# Minibinder against a bacterial Ig-like domain-containing protein

Target, an Ig-like domain-containing protein from Bacteria: MRVWYFVLFVSLPVLAGQPQTTQCTRGDSIRVIEVVYPDGGELPCEVRYTRDGEQQVVWRARNEAGYCEQKAADFVAKQRGWGYQCTLLTQSREVTN
Starting design, a 63-residue minibinder: MDDFIKFLKSPEFKRIHRFIRDIVDEMLDYVTQRESSERAKRILEFLKSLREFLDELIYIILQ

Computed backbone of the complex, before any changes:
Amino acid sequence: MRVWYFVLFVSLPVLAGQPQTTQCTRGDSIRVIEVVYPDGGELPCEVRYTRDGEQQVVWRARNEAGYCEQKAADFVAKQRGWGYQCTLLTQSREVTN
Amino acid sequence: MDDFIKFLKSPEFKRIHRFIRDIVDEMLDYVTQRESSERAKRILEFLKSLREFLDELIYIILQ
């Protein structure tokens, strides 16, 4: 009997998207732009915007990988054009316990 | 701030804009589900352009 346990690691699922948090400030005004992945994969994705303590989903995608990341980058650029200074706070899934 | 800008920032306008954006997103999903062809790619490009136009209103609302 031949046992062929070909462990085909090439069938690994596509890794989940990496959440991002960017904080933008101008004087006392603070705004937060986040890319999140509610289901843990690359899709669906959401871009969430916090202003005056209120969070809202501005963009979402179910079938277009990379969409939320691009929209968030564009929106951060808009914030800078409005005079905000923006800093990426977190972009890592490697935070271990 | 002008009355027009105040209207754009109102909760009612945000809800209307959200509904329209959801409709466009649903149309994009529908075309994708229908096993799209070369023709469907042109339709998707049009829908994505419409989505971009609606996003310019978002920048006004969220400034």

Structures and outcomes here are all computed, not measured, so every statement about binding is a prediction.

## L62→F

L62→F, near the end of the binder's helix 3, is predicted to be tolerated: the candidate ranks level with the starting design, which remains the working design. L62 packs on Y49, V58 and F75 of the target, while its backbone hydrogen-bonds to target Y49 and R51. F62 keeps both backbone bonds and the packing on Y49 and V58, but exchanges F75 for Q56. Elsewhere, binder D55 gains a hydrogen bond to target Y67. The contacts amount to a near-even trade, and none of them clearly settles the result.

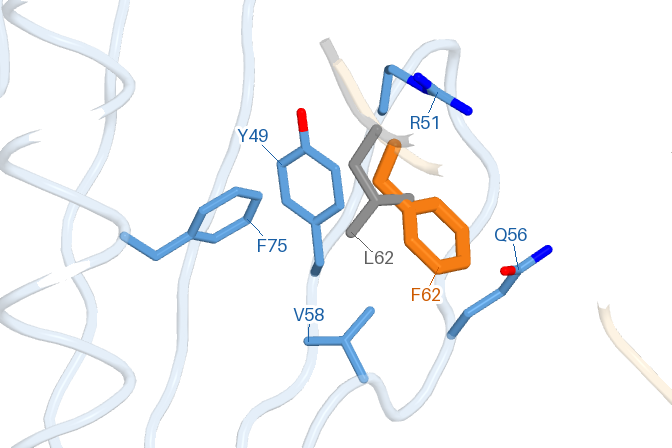
L62→F in close-up, with the old side chain gray, the new one orange, and target residues Y49, R51, Q56, V58 and F75 blue. Each close-up shows one of several predicted models, with close polar atoms joined by dashes; the discussion ignores those that don't recur across predictions.

## R51→W with L62→V

This candidate carries two substitutions in helix 3, R51→W and L62→V. It is inferior by the score, and the working design is kept. Binder R51 forms a salt bridge with target E64 and packs on Y67, and L62 makes the contacts described above. In the candidate, neither W51 nor V62 holds a stable contact with the target, and the whole binder settles in a different pose. Tryptophan cannot replace arginine's positive charge opposite E64, which may contribute. With two changes and a shifted pose, however, the loss cannot be assigned to either residue.

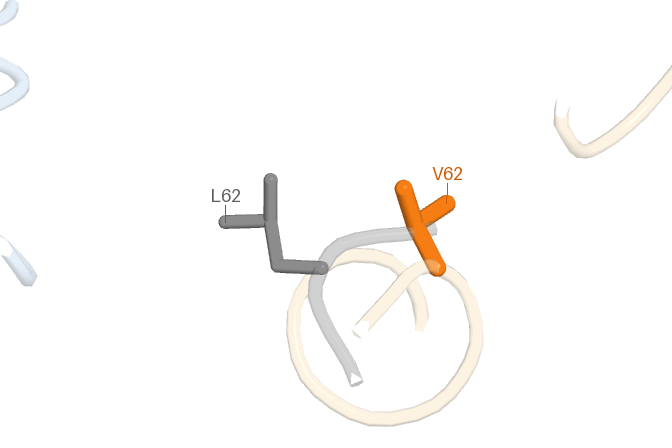
L62→V in close-up, with the old binder laid onto the new pose; no target residue is close enough to be drawn.

## K48→R

K48→R, also in helix 3, is computed to be neutral, so the working design does not change. K48 sits at the fringe of the interface, with only a marginal contact to target E64. R48 makes no lasting contact at all. Both side chains are positively charged, and so little depends on this position that the swap probably has nothing important to disturb.

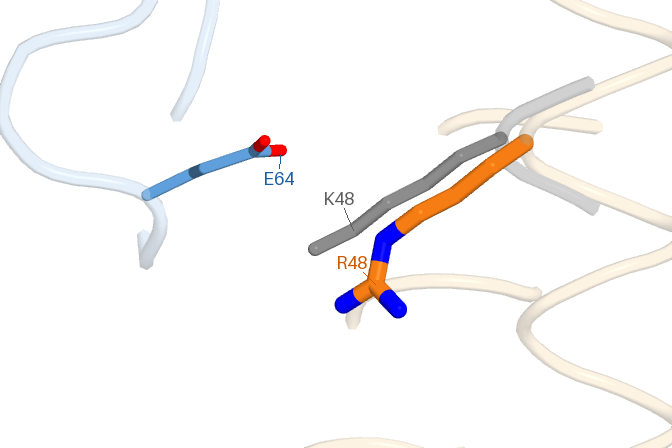
K48→R in close-up, with target residue E64.

## R18→E

In helix 2 of the binder, R18→E reverses a charge. It is predicted to be tolerated, with no real change in rank, and the working design stands. Neither R18 nor E18 makes a lasting contact with the target. That absence is the likeliest reason why even a full charge reversal has no visible effect.

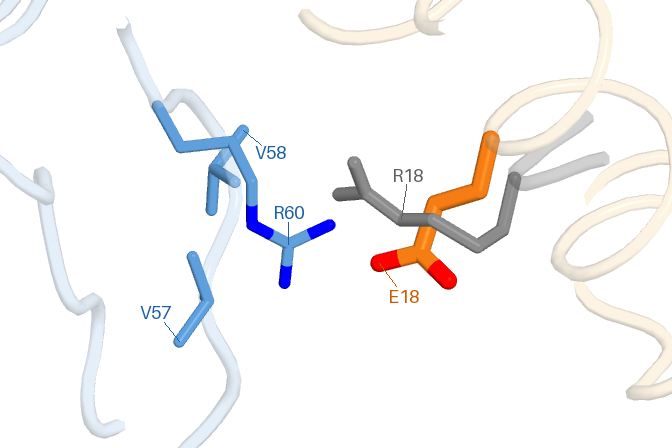
R18→E in close-up, with target residues V57, V58 and R60.

## K14→H

K14→H, one turn earlier in helix 2, leaves the predicted binding about where it was, and the candidate is not carried forward. K14 has no lasting contact with the target, whereas H14 forms a hydrogen bond to target Q56. A new polar contact might be expected to help, but this one seems to add too little to shift the ranking. A hydrogen bond appearing in a model is not an improvement in itself.

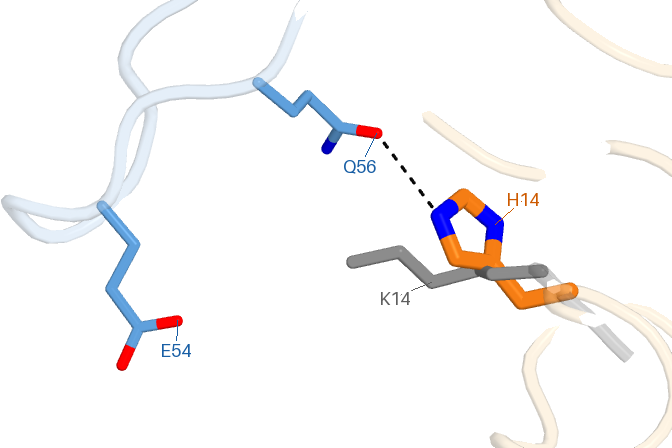
K14→H in close-up, with target residues E54 and Q56.

## D55→Q

D55→Q, in the middle of helix 3, is computed to be neither favorable nor unfavorable, and the working design remains in place. D55 hydrogen-bonds to target W59, packs against it, and forms a salt bridge with K71. Q55 keeps both contacts with W59 but, being uncharged, loses the salt bridge.

The neighbors rearrange. Binder E52 forms a salt bridge with K71, R51 gains a hydrogen bond to Y67, and T32 packs on N63, while R21 loses its bond to Y67 and I58 its packing on V58. The new E52 salt bridge may compensate for the lost one, since K71 still has an acidic partner.

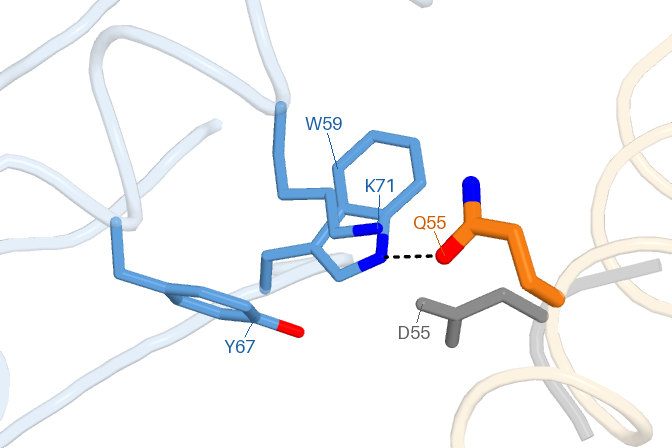
D55→Q in close-up, with target residues W59, Y67 and K71.

## R18→T

R18→T returns to the helix 2 position already tried with glutamate. The result is again level, and the working design is unchanged. T18, like R18 and E18, has no lasting contact with the target. Positive, negative and small polar side chains all rank alike here, as would be expected of a position that takes no direct part in the interface.

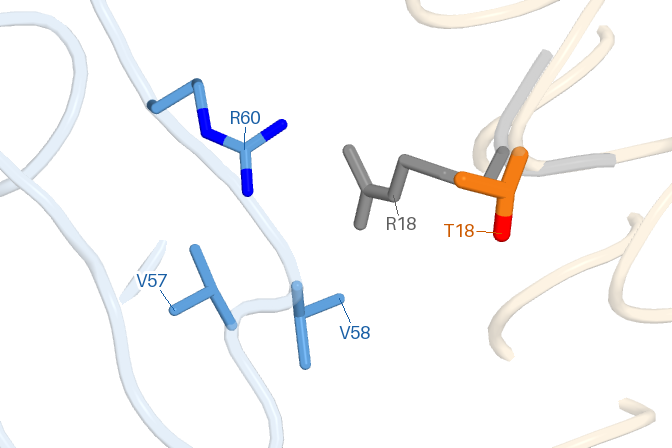
R18→T in close-up, with target residues V57, V58 and R60.

## I58→Q

I58→Q, in helix 3, is predicted to be advantageous, and this candidate becomes the working design. I58 packs on target V58 and W59. Q58 gives up that packing, and its side chain instead hydrogen-bonds to the backbone of target V58.

Around it, binder Y59 gains a hydrogen bond to K71 and T32 packs on N63, while D22 loses its salt bridge with R60. A plausible reason for the gain is that glutamine can satisfy a polar backbone group that isoleucine, with its purely hydrocarbon side chain, cannot.

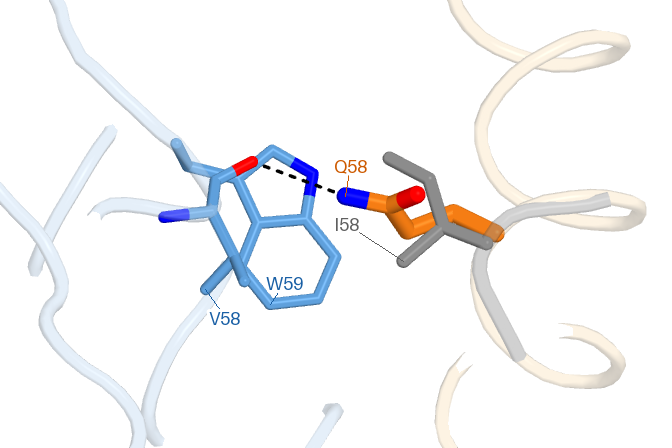
I58→Q in close-up, with target residues V58 and W59.

## D29→T with Y59→M

Two substitutions arrive together: D29→T in helix 2 and Y59→M in helix 3. The candidate is predicted to bind more tightly than the working design and takes its place. Before the change, D29 forms salt bridges with target R60 and R62, and Y59 packs on W59, F75 and K78 with a hydrogen bond to K71.

T29 makes no lasting contact. M59 loses the bond to K71 but keeps the packing and extends it to D74. Binder E52 now pairs with K71 and D55 hydrogen-bonds to Y67, while T32 loses its packing on N63 and the backbone of Q63 its bond to R31. Flexible, nonpolar methionine may suit this mixed surface, but the pair is tested only as a pair, so neither substitution can claim the gain.

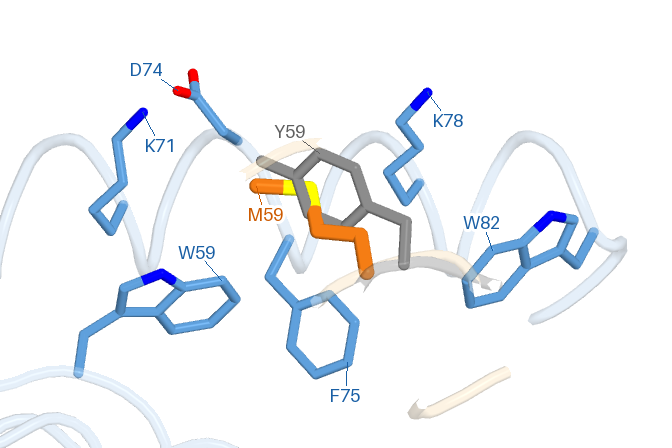
Y59→M in close-up, with target residues W59, K71, D74, F75, K78 and W82.

## M59→R

M59→R places a positive charge at the same helix 3 position. It is predicted to be strongly damaging, and the working design keeps M59. R59 still packs on W59, F75 and K78, and even forms a salt bridge with D74. It also lies close to K71, which carries the same charge. Repulsion in a patch that already holds K71 and K78 probably outweighs the attraction to D74.

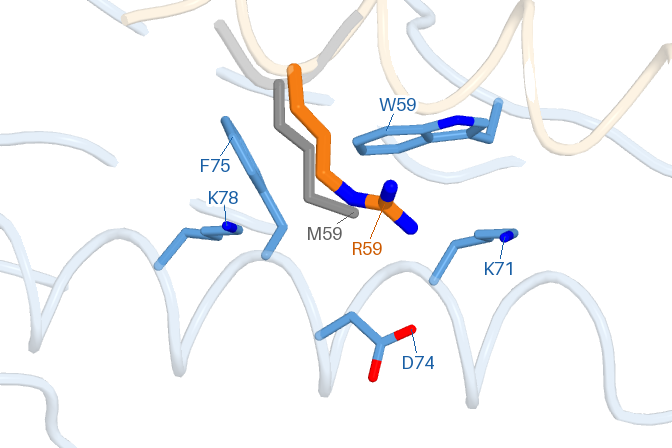
M59→R in close-up, with target residues W59, K71, D74, F75 and K78.

## L62→M

L62→M is inferior by the score, so L62 stays in the working design. The contacts do not explain why. M62 keeps the backbone hydrogen bonds to Y49 and R51 and the packing on Y49, V58 and F75, and adds packing on Q56. On paper nothing is lost, which is a reminder that a list of contacts does not capture everything a prediction responds to.

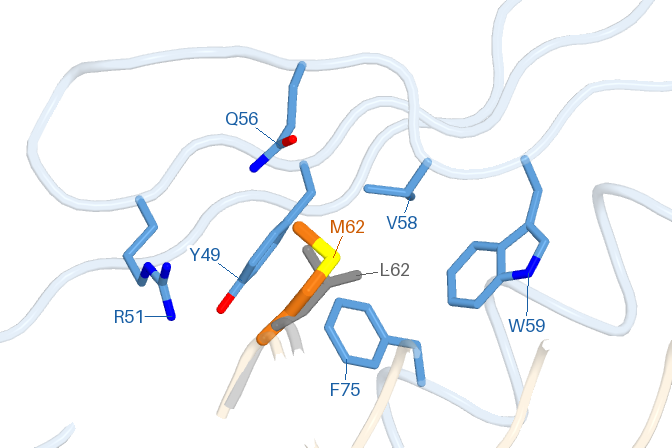
L62→M in close-up, with target residues Y49, R51, Q56, V58, W59 and F75.

## D25→F

D25→F, in helix 2, is computed to be highly favorable, a large step up, and the candidate becomes the working design. D25 has no lasting contact with the target. F25 packs on R60, A61 and R62.

Nearby, T29 now hydrogen-bonds to R62 and packs on it, and D22 regains its salt bridge with R60. On the other side of the balance, R21 loses its bond to Y67 and E56 a salt bridge with K78. The likely reason for the gain is that a large aromatic ring turns an idle position into a real contact, covering A61 and the side chains of two arginines.

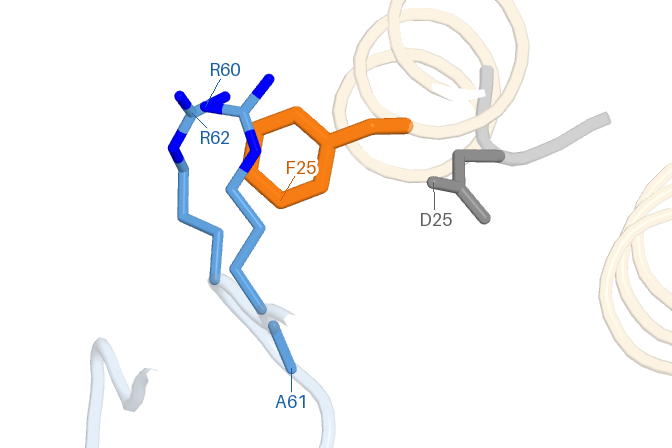
D25→F in close-up, with target residues R60, A61 and R62.

## V24→T with M59→F

V24→T in helix 2 is combined with M59→F in helix 3. The candidate is predicted to bind far more weakly, and the working design is retained. Residue 24 has no lasting contact either way. F59 still packs on W59, F75 and K78 but loses D74.

The larger disturbance lies elsewhere: F25 gives up R60 and R62 for N63, and D22 loses its salt bridge with R60. Losing these helix 2 contacts may well account for much of the drop, but the data do not show which substitution causes it.

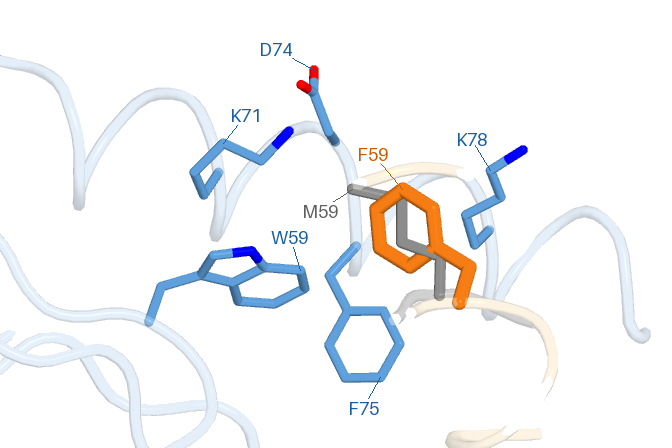
M59→F in close-up, with target residues W59, K71, D74, F75 and K78.

## Q58→I

Q58→I restores the original isoleucine, now in the improved background. It is predicted to be severely damaging, and Q58 remains. Q58 hydrogen-bonds to the backbone of target V58 and packs on W59. I58 packs on both residues but has no hydrogen bond to offer, and L62 loses its packing on W59. The result agrees with the earlier gain from I58→Q, and the lost polar contact is again the likely reason.

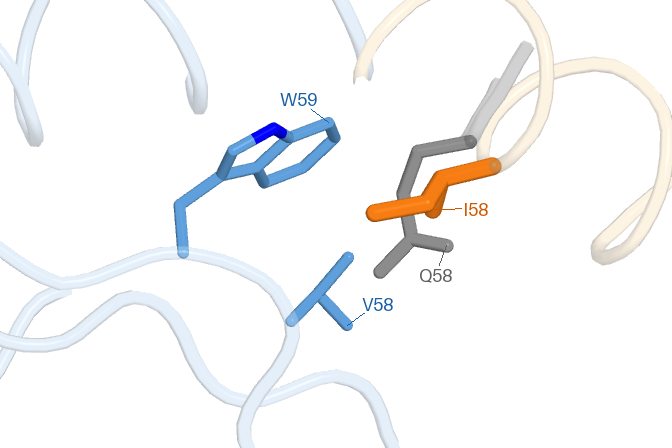
Q58→I in close-up, with target residues V58 and W59.

## T32→S

T32→S, toward the end of helix 2, is predicted to be tolerated, with no meaningful change, and the working design keeps T32. Both side chains hydrogen-bond to target N63. Serine has the same hydroxyl group as threonine, which probably explains why the two are interchangeable here.

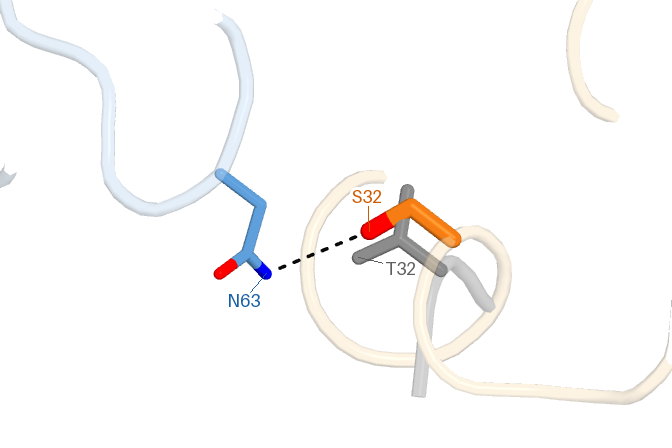
T32→S in close-up, with target residue N63.

## T32→Y with L62→D

T32→Y in helix 2 and L62→D in helix 3 are made together. The candidate is far inferior by the score, and the working design stands. Y32 exchanges the hydrogen bond to N63 for packing on N63 and E64 and a hydrogen bond to E64.

D62 keeps its backbone bond to Y49 but not the one to R51. Its packing shrinks to Y49 alone, though it gains a hydrogen bond to Q56. Q58 also loses its bond to the backbone of V58. A charged aspartate is a poor replacement for leucine among V58, W59 and F75, which may weigh heavily, but the two substitutions are not separated.

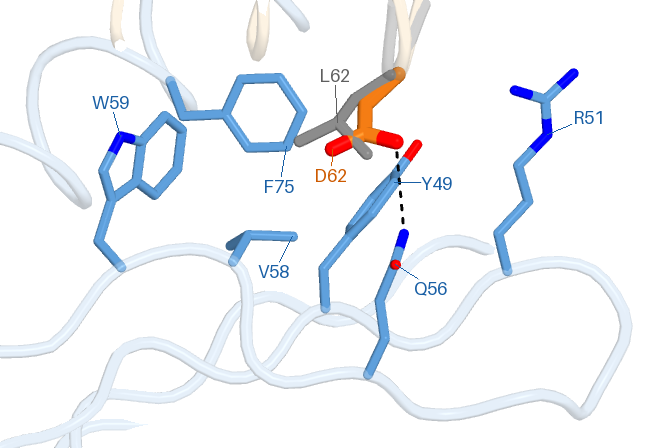
L62→D in close-up, with target residues Y49, R51, Q56, V58, W59 and F75.

## The best design

The best candidate carries I58→Q, D29→T, Y59→M and D25→F, and is predicted to be far superior to the starting design.

Final design: MDDFIKFLKSPEFKRIHRFIRDIVFEMLTYVTQRESSERAKRILEFLKSLREFLDELQMIILQ

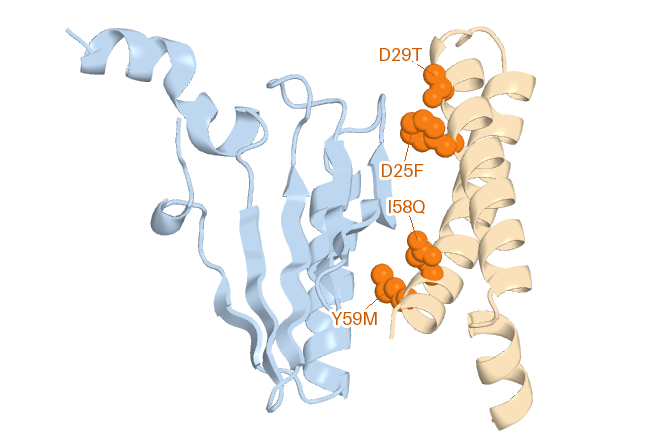
The whole final complex, with the target pale blue, the binder pale orange, and the side chains that differ from the start as orange spheres.

## What this target wants from a binder

The predictions favor a binder that uses two helices for different jobs. Helix 2 faces the arginine-rich stretch R60 to R62. There, an aromatic residue at position 25 brings a large predicted gain, alongside acidic D22 and E26, which pair with R60 and R62 but are not themselves varied. At position 32, a small hydroxyl side chain that reaches N63 is enough.

Helix 3 covers the surface around V58, W59 and F75. Position 58 calls for a polar side chain that can bond to the backbone of V58; isoleucine does worse in both backgrounds. Position 59 appears to suit methionine, although its arrival coincides with D29→T. Arginine is clearly disfavored there, beside K71, and phenylalanine fails only in company with V24→T.

Leucine is the safest choice at position 62. Phenylalanine matches it in the starting design, methionine is worse for no visible reason, and valine and aspartate appear only in losing pairs. Position 55 accepts aspartate or glutamine, perhaps because E52 can also pair with K71.

Positions 14, 18 and 48 offer little leverage with the substitutions tried. The main things to avoid are added positive charge near K71 and K78, and loss of the polar contact at position 58. Nor should a new contact be taken as proof of a better binder.